The binding site on the ferredoxin-type protein NapF from Pseudovibrio posed a mixed chemical problem: nonpolar side chains on helices and loops lay beside acidic groups and exposed backbone. A nanobody had to cover the oily surface without leaving polar atoms buried and unpaired.

Target sequence: MQAQMERRRFLGISKYAEDKPCPPYSISIDKFSDACTGCGDCVSACPEKILLISERSRLAVVDFGMGSCTFCEECVDACKEGALVKTDEAPWAMKATIGSNCLSFQKIACRACADFCEMRAIRFHLGLGGQQIPDLDSEACTGCGACLVACPNGSIEMREIKLQEEVL

Starting nanobody: QLQLVESGGGLVQPGGSLRLSCEASGFISSSTSNGWYRQAPGKQRELVAFIYSDGSTDYADSVKGRFTISRDNAKNTVYLQMNSLRPEDTAIYYCAAILRRGRGVRRYWGKGTPVTVSS

A model of the two together, with the target as the first chain:
Amino acid sequence: MQAQMERRRFLGISKYAEDKPCPPYSISIDKFSDACTGCGDCVSACPEKILLISERSRLAVVDFGMGSCTFCEECVDACKEGALVKTDEAPWAMKATIGSNCLSFQKIACRACADFCEMRAIRFHLGLGGQQIPDLDSEACTGCGACLVACPNGSIEMREIKLQEEVL
Amino acid sequence: QLQLVESGGGLVQPGGSLRLSCEASGFISSSTSNGWYRQAPGKQRELVAFIYSDGSTDYADSVKGRFTISRDNAKNTVYLQMNSLRPEDTAIYYCAAILRRGRGVRRYWGKGTPVTVSS
């Protein structure tokens, strides 16, 4: 039994080796990996079709490539394993980050991310060349991924922010 | 429900021209944005041209002055006129649509149309 558990660790297969975050409403990461059976019930239930079972970890993960989270809780209602639970607090620590390849930094009149942000977390200020430069308010951001979906050239990343120590 | 179908790809000699079409089967609103992307073998999909809901456009540096994106809302069709083609333009070209559906934002992709530029 020890060798089987250590094989997973020896291969470096952990939550941190997975490129995609856990679903919203996940219990803590160490508990989620034990509770999630990879059954796919949350995947089938998600109306936005943003959940999948990772081939690497066999855990449920989010992919914002084609859609955004509406926080509808259908995934929680479908999960029978207790890996996803309802909460009155934030559904996750996910935040958007606007990267350096943003078209606005190249003096192109792009407002796609702000046009699709329901929380109005993205505001613009006037740059030196008269271009509109976006600023993201991470406190207002829910991590829904709408801005990533809307971005023409993939300049937005979604990152989970660990409590109080880092924003990466 | 929304489907995007690309057409107009094929084999062309360097310096030639092609016109790609992307027809949407289903309702799209005036708030839709559209893009053309391409993926060469072994490379990541990259933006080629983008047209915003207000009609403004944007292009990758590698295609500026040679490619033109346009849209005919009455036909639910987006076009990519490709002139002065070079071998490095060889790729599978994909159409994309981005629109709001209810509270969600969704991106749709076509299946792609191959373009080969060679002698």

All structures and binding effects here were computed, and none is an experimental finding. Residues are numbered sequentially along each chain, not by an antibody scheme. Every mutation was made in the binder, each step starting from the running best.

## Step 1: D58→E and R107→W

In simulations, the D58→E, R107→W variant was predicted to bind far less favorably than the starting design. D58 in CDR2 had rested against target I108, while R107 in CDR3 had hydrogen-bonded to the backbone of target M66, V149 and C151. The variant could not be placed reliably. A rigid indole may have fitted poorly, but neither mutation was tested alone.

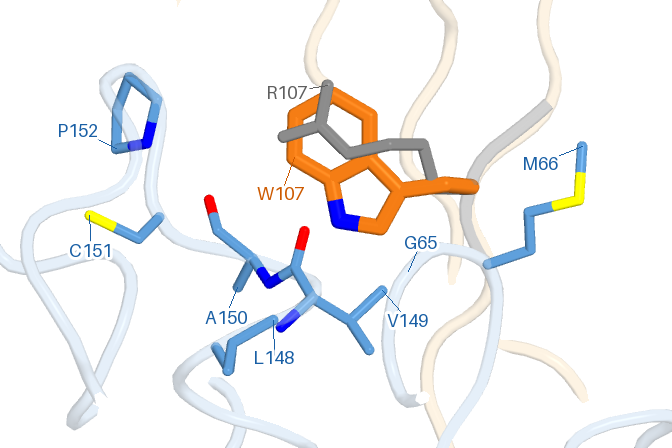
R107→W overlaid on the earlier pose near target M66, V149 and C151, with the old side chain gray, the new one orange and target residues blue. The close-ups each come from a single predicted structure, whose polar contacts are dashed; the text follows the consensus of the predictions, so the two can differ.

## Step 2: F50→I

Modeling suggested that F50→I cost the binder much of its affinity. The CDR2 phenylalanine had lain against target P152, and no dependable pose emerged without it. Aromatic faces pair well with proline rings, a fit that branched isoleucine probably could not reproduce.

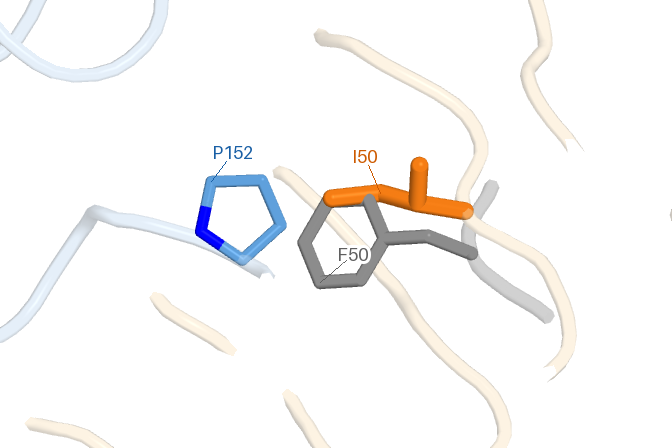
F50→I beside target P152.

## Step 3: R100→K

With R100→K, the complex was predicted to form less readily. R100 in CDR3 had contacted target F116 and hydrogen-bonded to its backbone; the variant's placement was uncertain. Lysine kept the charge, so arginine's reach or bonding geometry seemed to matter.

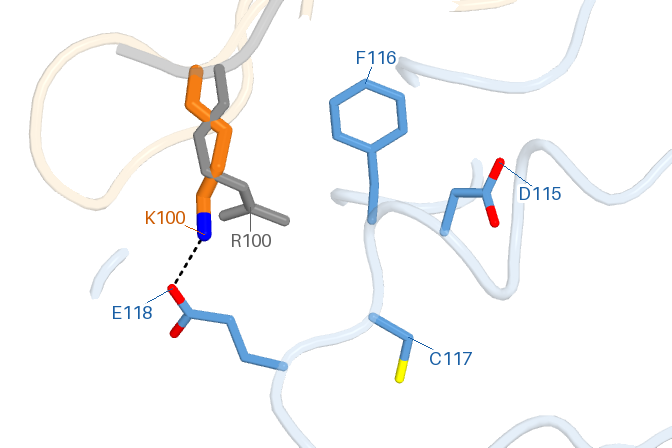
R100→K near target F116 and E118.

## Step 4: R107→K

For R107→K, the prediction was improved binding, and the variant became the running best. Lysine kept the main-chain hydrogen bond and packing with target M66, and traded hydrogen bonds to the backbone of target V149 and C151 for packing against V149. Its slimmer tip may have fitted this surface better.

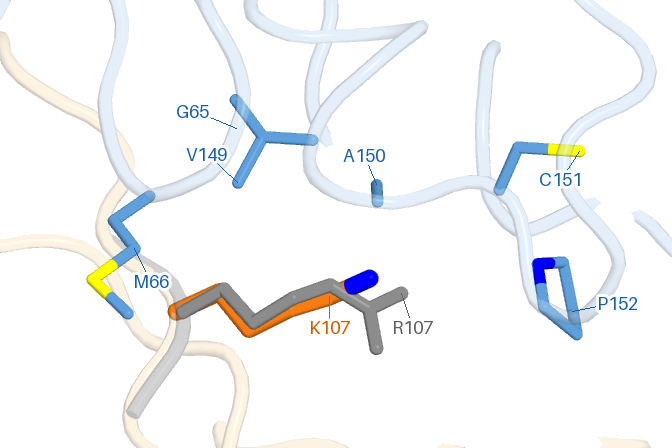
R107→K among target M66, V149 and C151.

## Step 5: L99→V and K107→A

The L99→V, K107→A variant was predicted to bind about as favorably as the running best and was not retained. Either residue at CDR3 position 99 only grazed target F116. A107 kept the main-chain bond to target M66 but lost lysine's packing. Binder R106 also lost its salt bridge to target E48, and its hydrogen bond moved from the backbone of target P47 to that of E48. These losses left the neutral result unexplained.

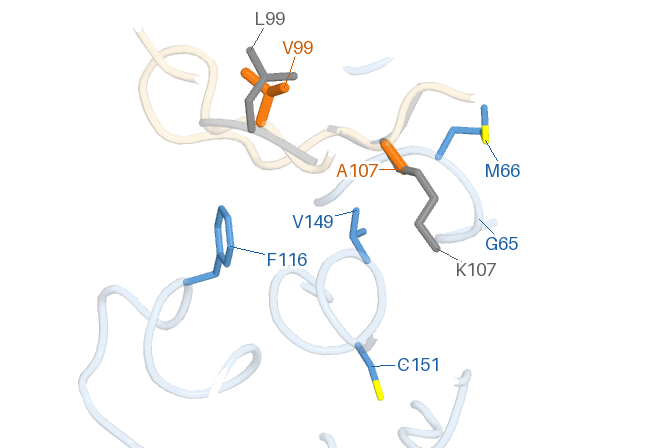
K107→A and L99→V with target M66, F116 and V149.

## Step 6: R100→Q

Upon R100→Q, modeling indicated a large loss of affinity. Arginine had donated a hydrogen bond to the backbone of target F116, whereas the variant had no well-defined pose. Glutamine can also donate, but it is shorter and neutral, which suggested that reach and charge both counted here.

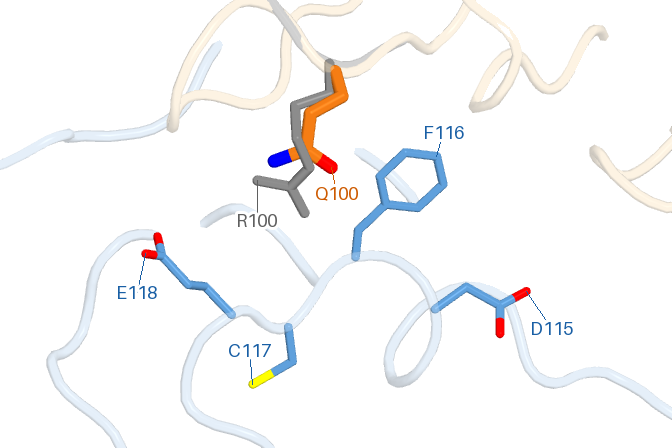
R100→Q near target F116 and E118.

## Step 7: S33→A

After S33→A, the complex was expected to form more readily, and the mutation was carried forward. The CDR1 serine had made only marginal contact with target F116, while alanine settled against it. Removing a hydroxyl plausibly suited the nonpolar ring. Binder R106 also gained packing against target E48.

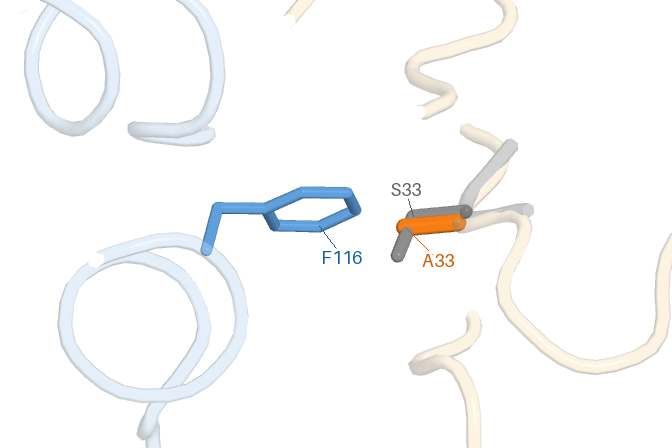
S33→A beside target F116.

## Step 8: I98→E and K107→E

The computed result for I98→E with K107→E was sharply poorer binding. I98 in CDR3 had covered target F116 and A150, and K107 had engaged target M66 and V149, by now including a hydrogen bond to the V149 backbone. No reliable pose remained. Carboxylates probably suited neither nonpolar surface nor backbone carbonyls, although the two effects were not separated.

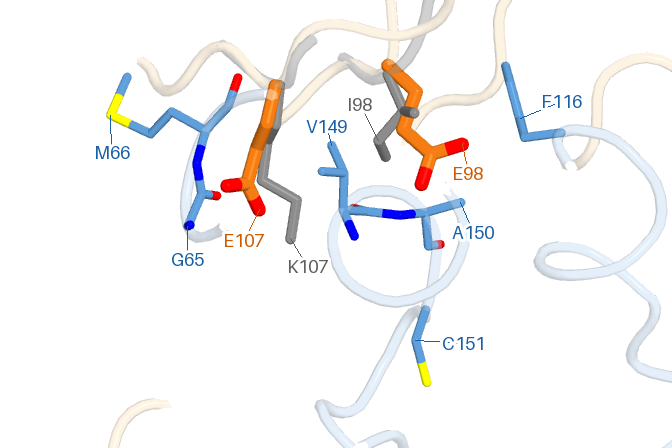
K107→E and I98→E overlaid on the earlier pose near target M66, F116, V149 and A150.

## Step 9: Y52→R

In simulations, the Y52→R variant was predicted to bind far less favorably than the running best. The CDR2 tyrosine had spanned target C110 and A112, but arginine kept only the contact with C110. Lost coverage and a charge beside nonpolar residues were plausible causes.

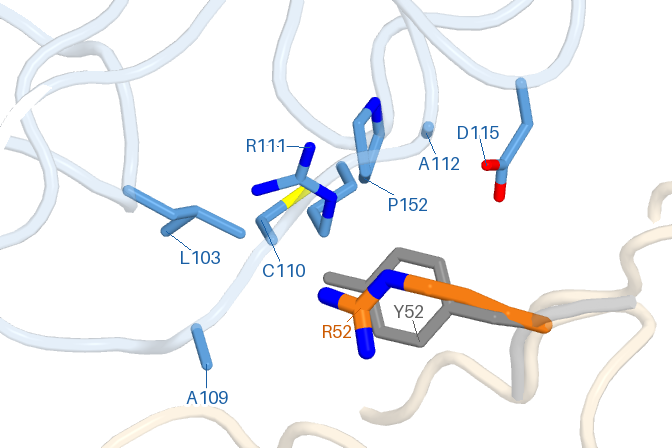
Y52→R near target C110, R111 and A112.

## Step 10: S31→T

Modeling suggested that the binder roughly retained its affinity upon S31→T, so the running best was unchanged. Threonine, with its extra methyl group, turned a glancing CDR1 contact with target F116 into closer packing. That contact alone brought no evident benefit.

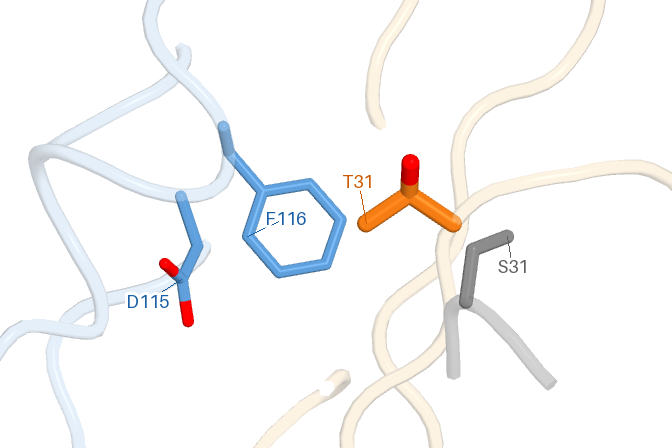
S31→T beside target D115 and F116.

## Step 11: K107→A

With K107→A alone, the complex was predicted to form far less readily. Alanine preserved the main-chain bond to target M66, but lost packing against target M66 and V149 and the hydrogen bond to the V149 backbone. The same mutation had been tolerated in step 5, alongside L99→V and before S33→A. Lysine's value therefore appeared to depend on the surrounding sequence.

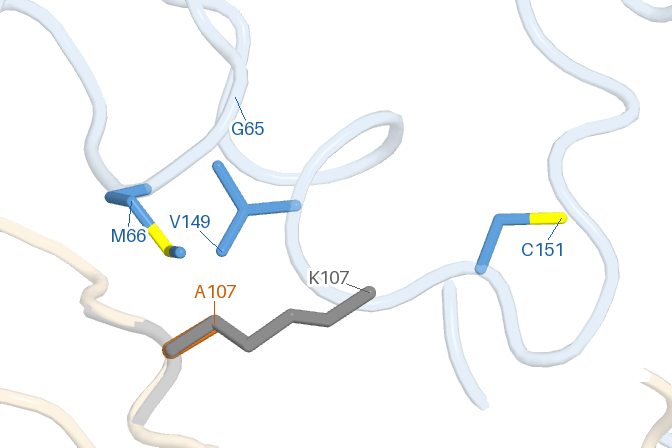
K107→A near target M66 and V149.

## Step 12: F50→Y and R106→K

For F50→Y with R106→K, predicted binding deteriorated. The ring at position 50 shifted from target P152 to A112. In CDR3, R106 had formed a salt bridge with target E48 and bonded to the backbone of target P47; lysine bonded only to the E48 backbone. Binder D58 also lost contact with target I108, and binder R103 its salt bridge with target E118. Either mutation could have been responsible.

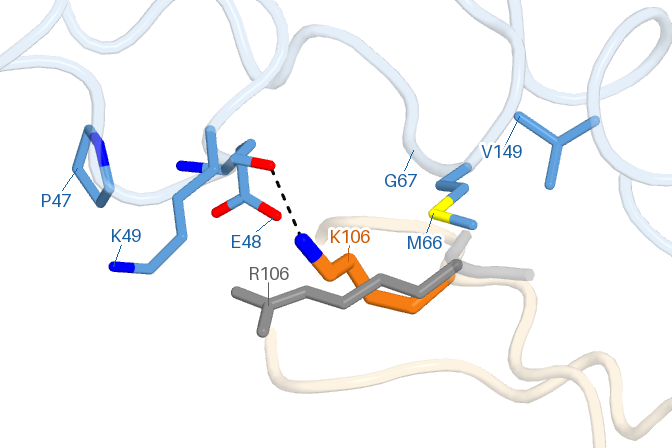
R106→K near target P47 and E48.

## Step 13: S31→T and D58→A

The S31→T, D58→A variant was predicted to bind more favorably and became the running best. T31 again lay against target F116. A58 only brushed target I108 and A109, giving up aspartate's packing with I108, while binder Y52 gained a hydrogen bond to the A109 backbone. Since S31→T alone had been neutral, the gain probably came from D58→A or from the pairing, perhaps by removing a charge from beside a nonpolar side chain.

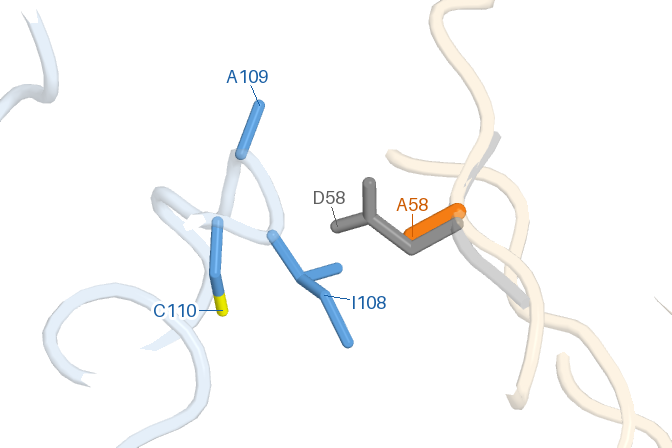
D58→A near target I108 and A109.

## Step 14: Y52→M and G104→A

Upon Y52→M and G104→A, the modeled binder gained affinity, and both mutations were kept. Methionine gave up tyrosine's contacts with target A109 and lay along target C110, R111 and A112. In CDR3, A104 pressed against target E48, which glycine had scarcely reached. Binder F50 added contact with target A112, and binder R103 a hydrogen bond to the backbone of target T70. A flexible nonpolar chain at 52 or a stiffer loop at 104 may have helped.

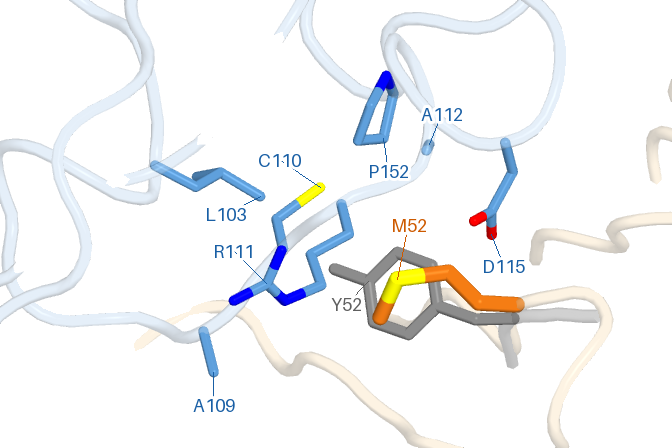
Y52→M beside target C110, R111 and A112.

## Step 15: I98→Y and R100→M

With I98→Y and R100→M, the complex was expected to form far less readily. Tyrosine added target V149 to isoleucine's contacts, while methionine touched target F116 without arginine's hydrogen bond. Binder R103 and K107 lost their bonds to the backbone of target T70 and V149, respectively. Extra packing apparently did not compensate for the lost polar contacts, though neither mutation was isolated.

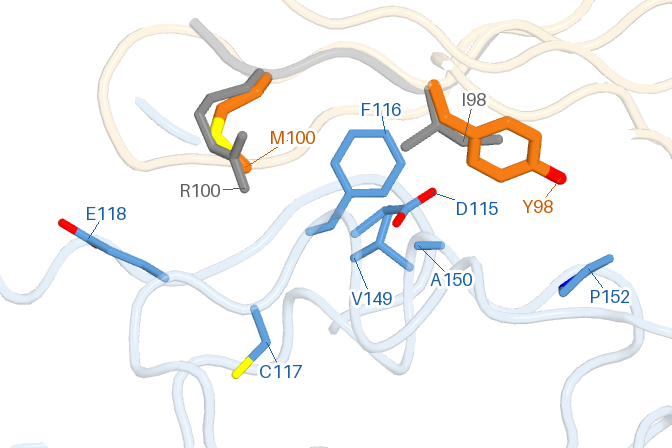
I98→Y and R100→M near target F116, V149 and A150.

## Step 16: T31→S and V105→Y

The prediction for T31→S with V105→Y was much weaker binding. S31 lost contact with target F116. In CDR3, Y105 kept valine's main-chain bonds to target S68 and gained a hydrogen bond to target E118, but no longer covered target V149. Binder A33 and R100 lost their interactions with F116, and binder R103 its salt bridge with E118. Serine had been tolerated at 31 earlier, so tyrosine's bulk was the likelier cause.

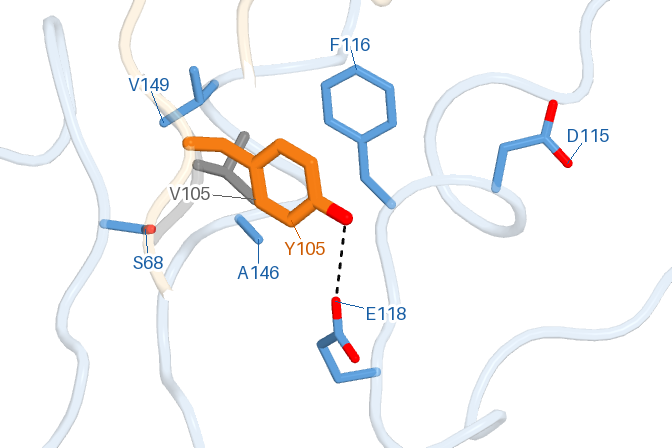
V105→Y among target S68, F116, E118 and V149.

## Step 17: F50→R and R103→L

In simulations, the F50→R, R103→L variant was predicted to bind far less favorably than the running best. R50 left target A112 and P152 for target C110 and the A109 backbone. In CDR3, L103 still touched target T70 but lost the hydrogen bond to it and the salt bridge with target E118. Binder M52 also shifted toward target D115. Lost aromatic packing and lost charge pairing could each have contributed.

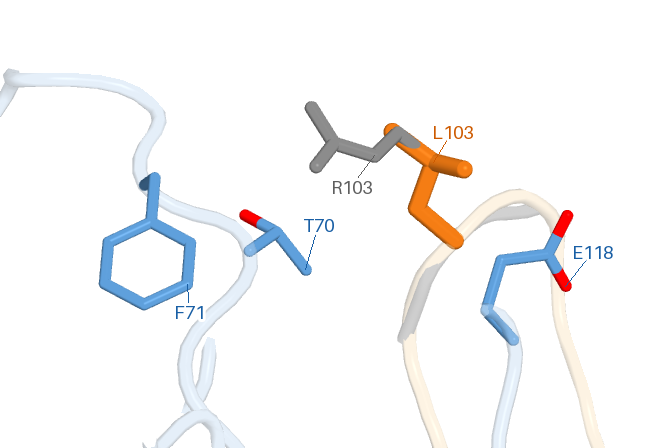
R103→L near target T70 and E118.

## The resulting design

The best design came from step 14 and carried S31→T, S33→A, Y52→M, D58→A, G104→A and R107→K. It was predicted to bind far better than the starting nanobody, with a confidently modeled interface.

Final sequence: QLQLVESGGGLVQPGGSLRLSCEASGFISSTTANGWYRQAPGKQRELVAFIMSDGSTAYADSVKGRFTISRDNAKNTVYLQMNSLRPEDTAIYYCAAILRRGRAVRKYWGKGTPVTVSS

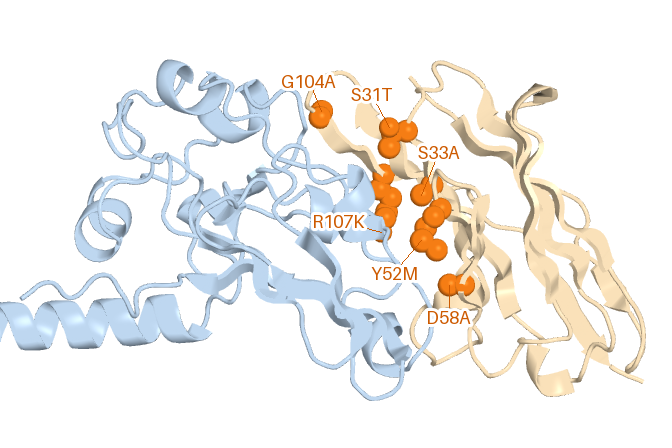
The whole final complex, with the target pale blue, the binder pale orange and side chains that differ from the start as orange spheres.

The predictions favored compact side chains around target F116, supplied by binder T31, A33, I98 and V105. They favored phenylalanine at binder position 50, which joined framework Y37 and L47 against target P152. Nearby, the best combination had a nonpolar methionine at 52 and a small, uncharged alanine at 58.

In CDR3, the predictions favored long basic side chains. Binder R100 and K107 bonded to the backbone of target F116 and V149, while binder R103 and R106 paired with target E118 and E48. The main chain at binder positions 105 and 107 fastened this loop to target S68 and M66.

The single changes to avoid, by these predictions, were isoleucine at 50, arginine at 52, lysine or glutamine at 100 and, in at least one background, alanine at 107. Acidic residues at 98 and 107, large aromatics at 98, 105 and 107, and replacement of R103 or R106 were also disfavored, although that evidence came only from paired mutations.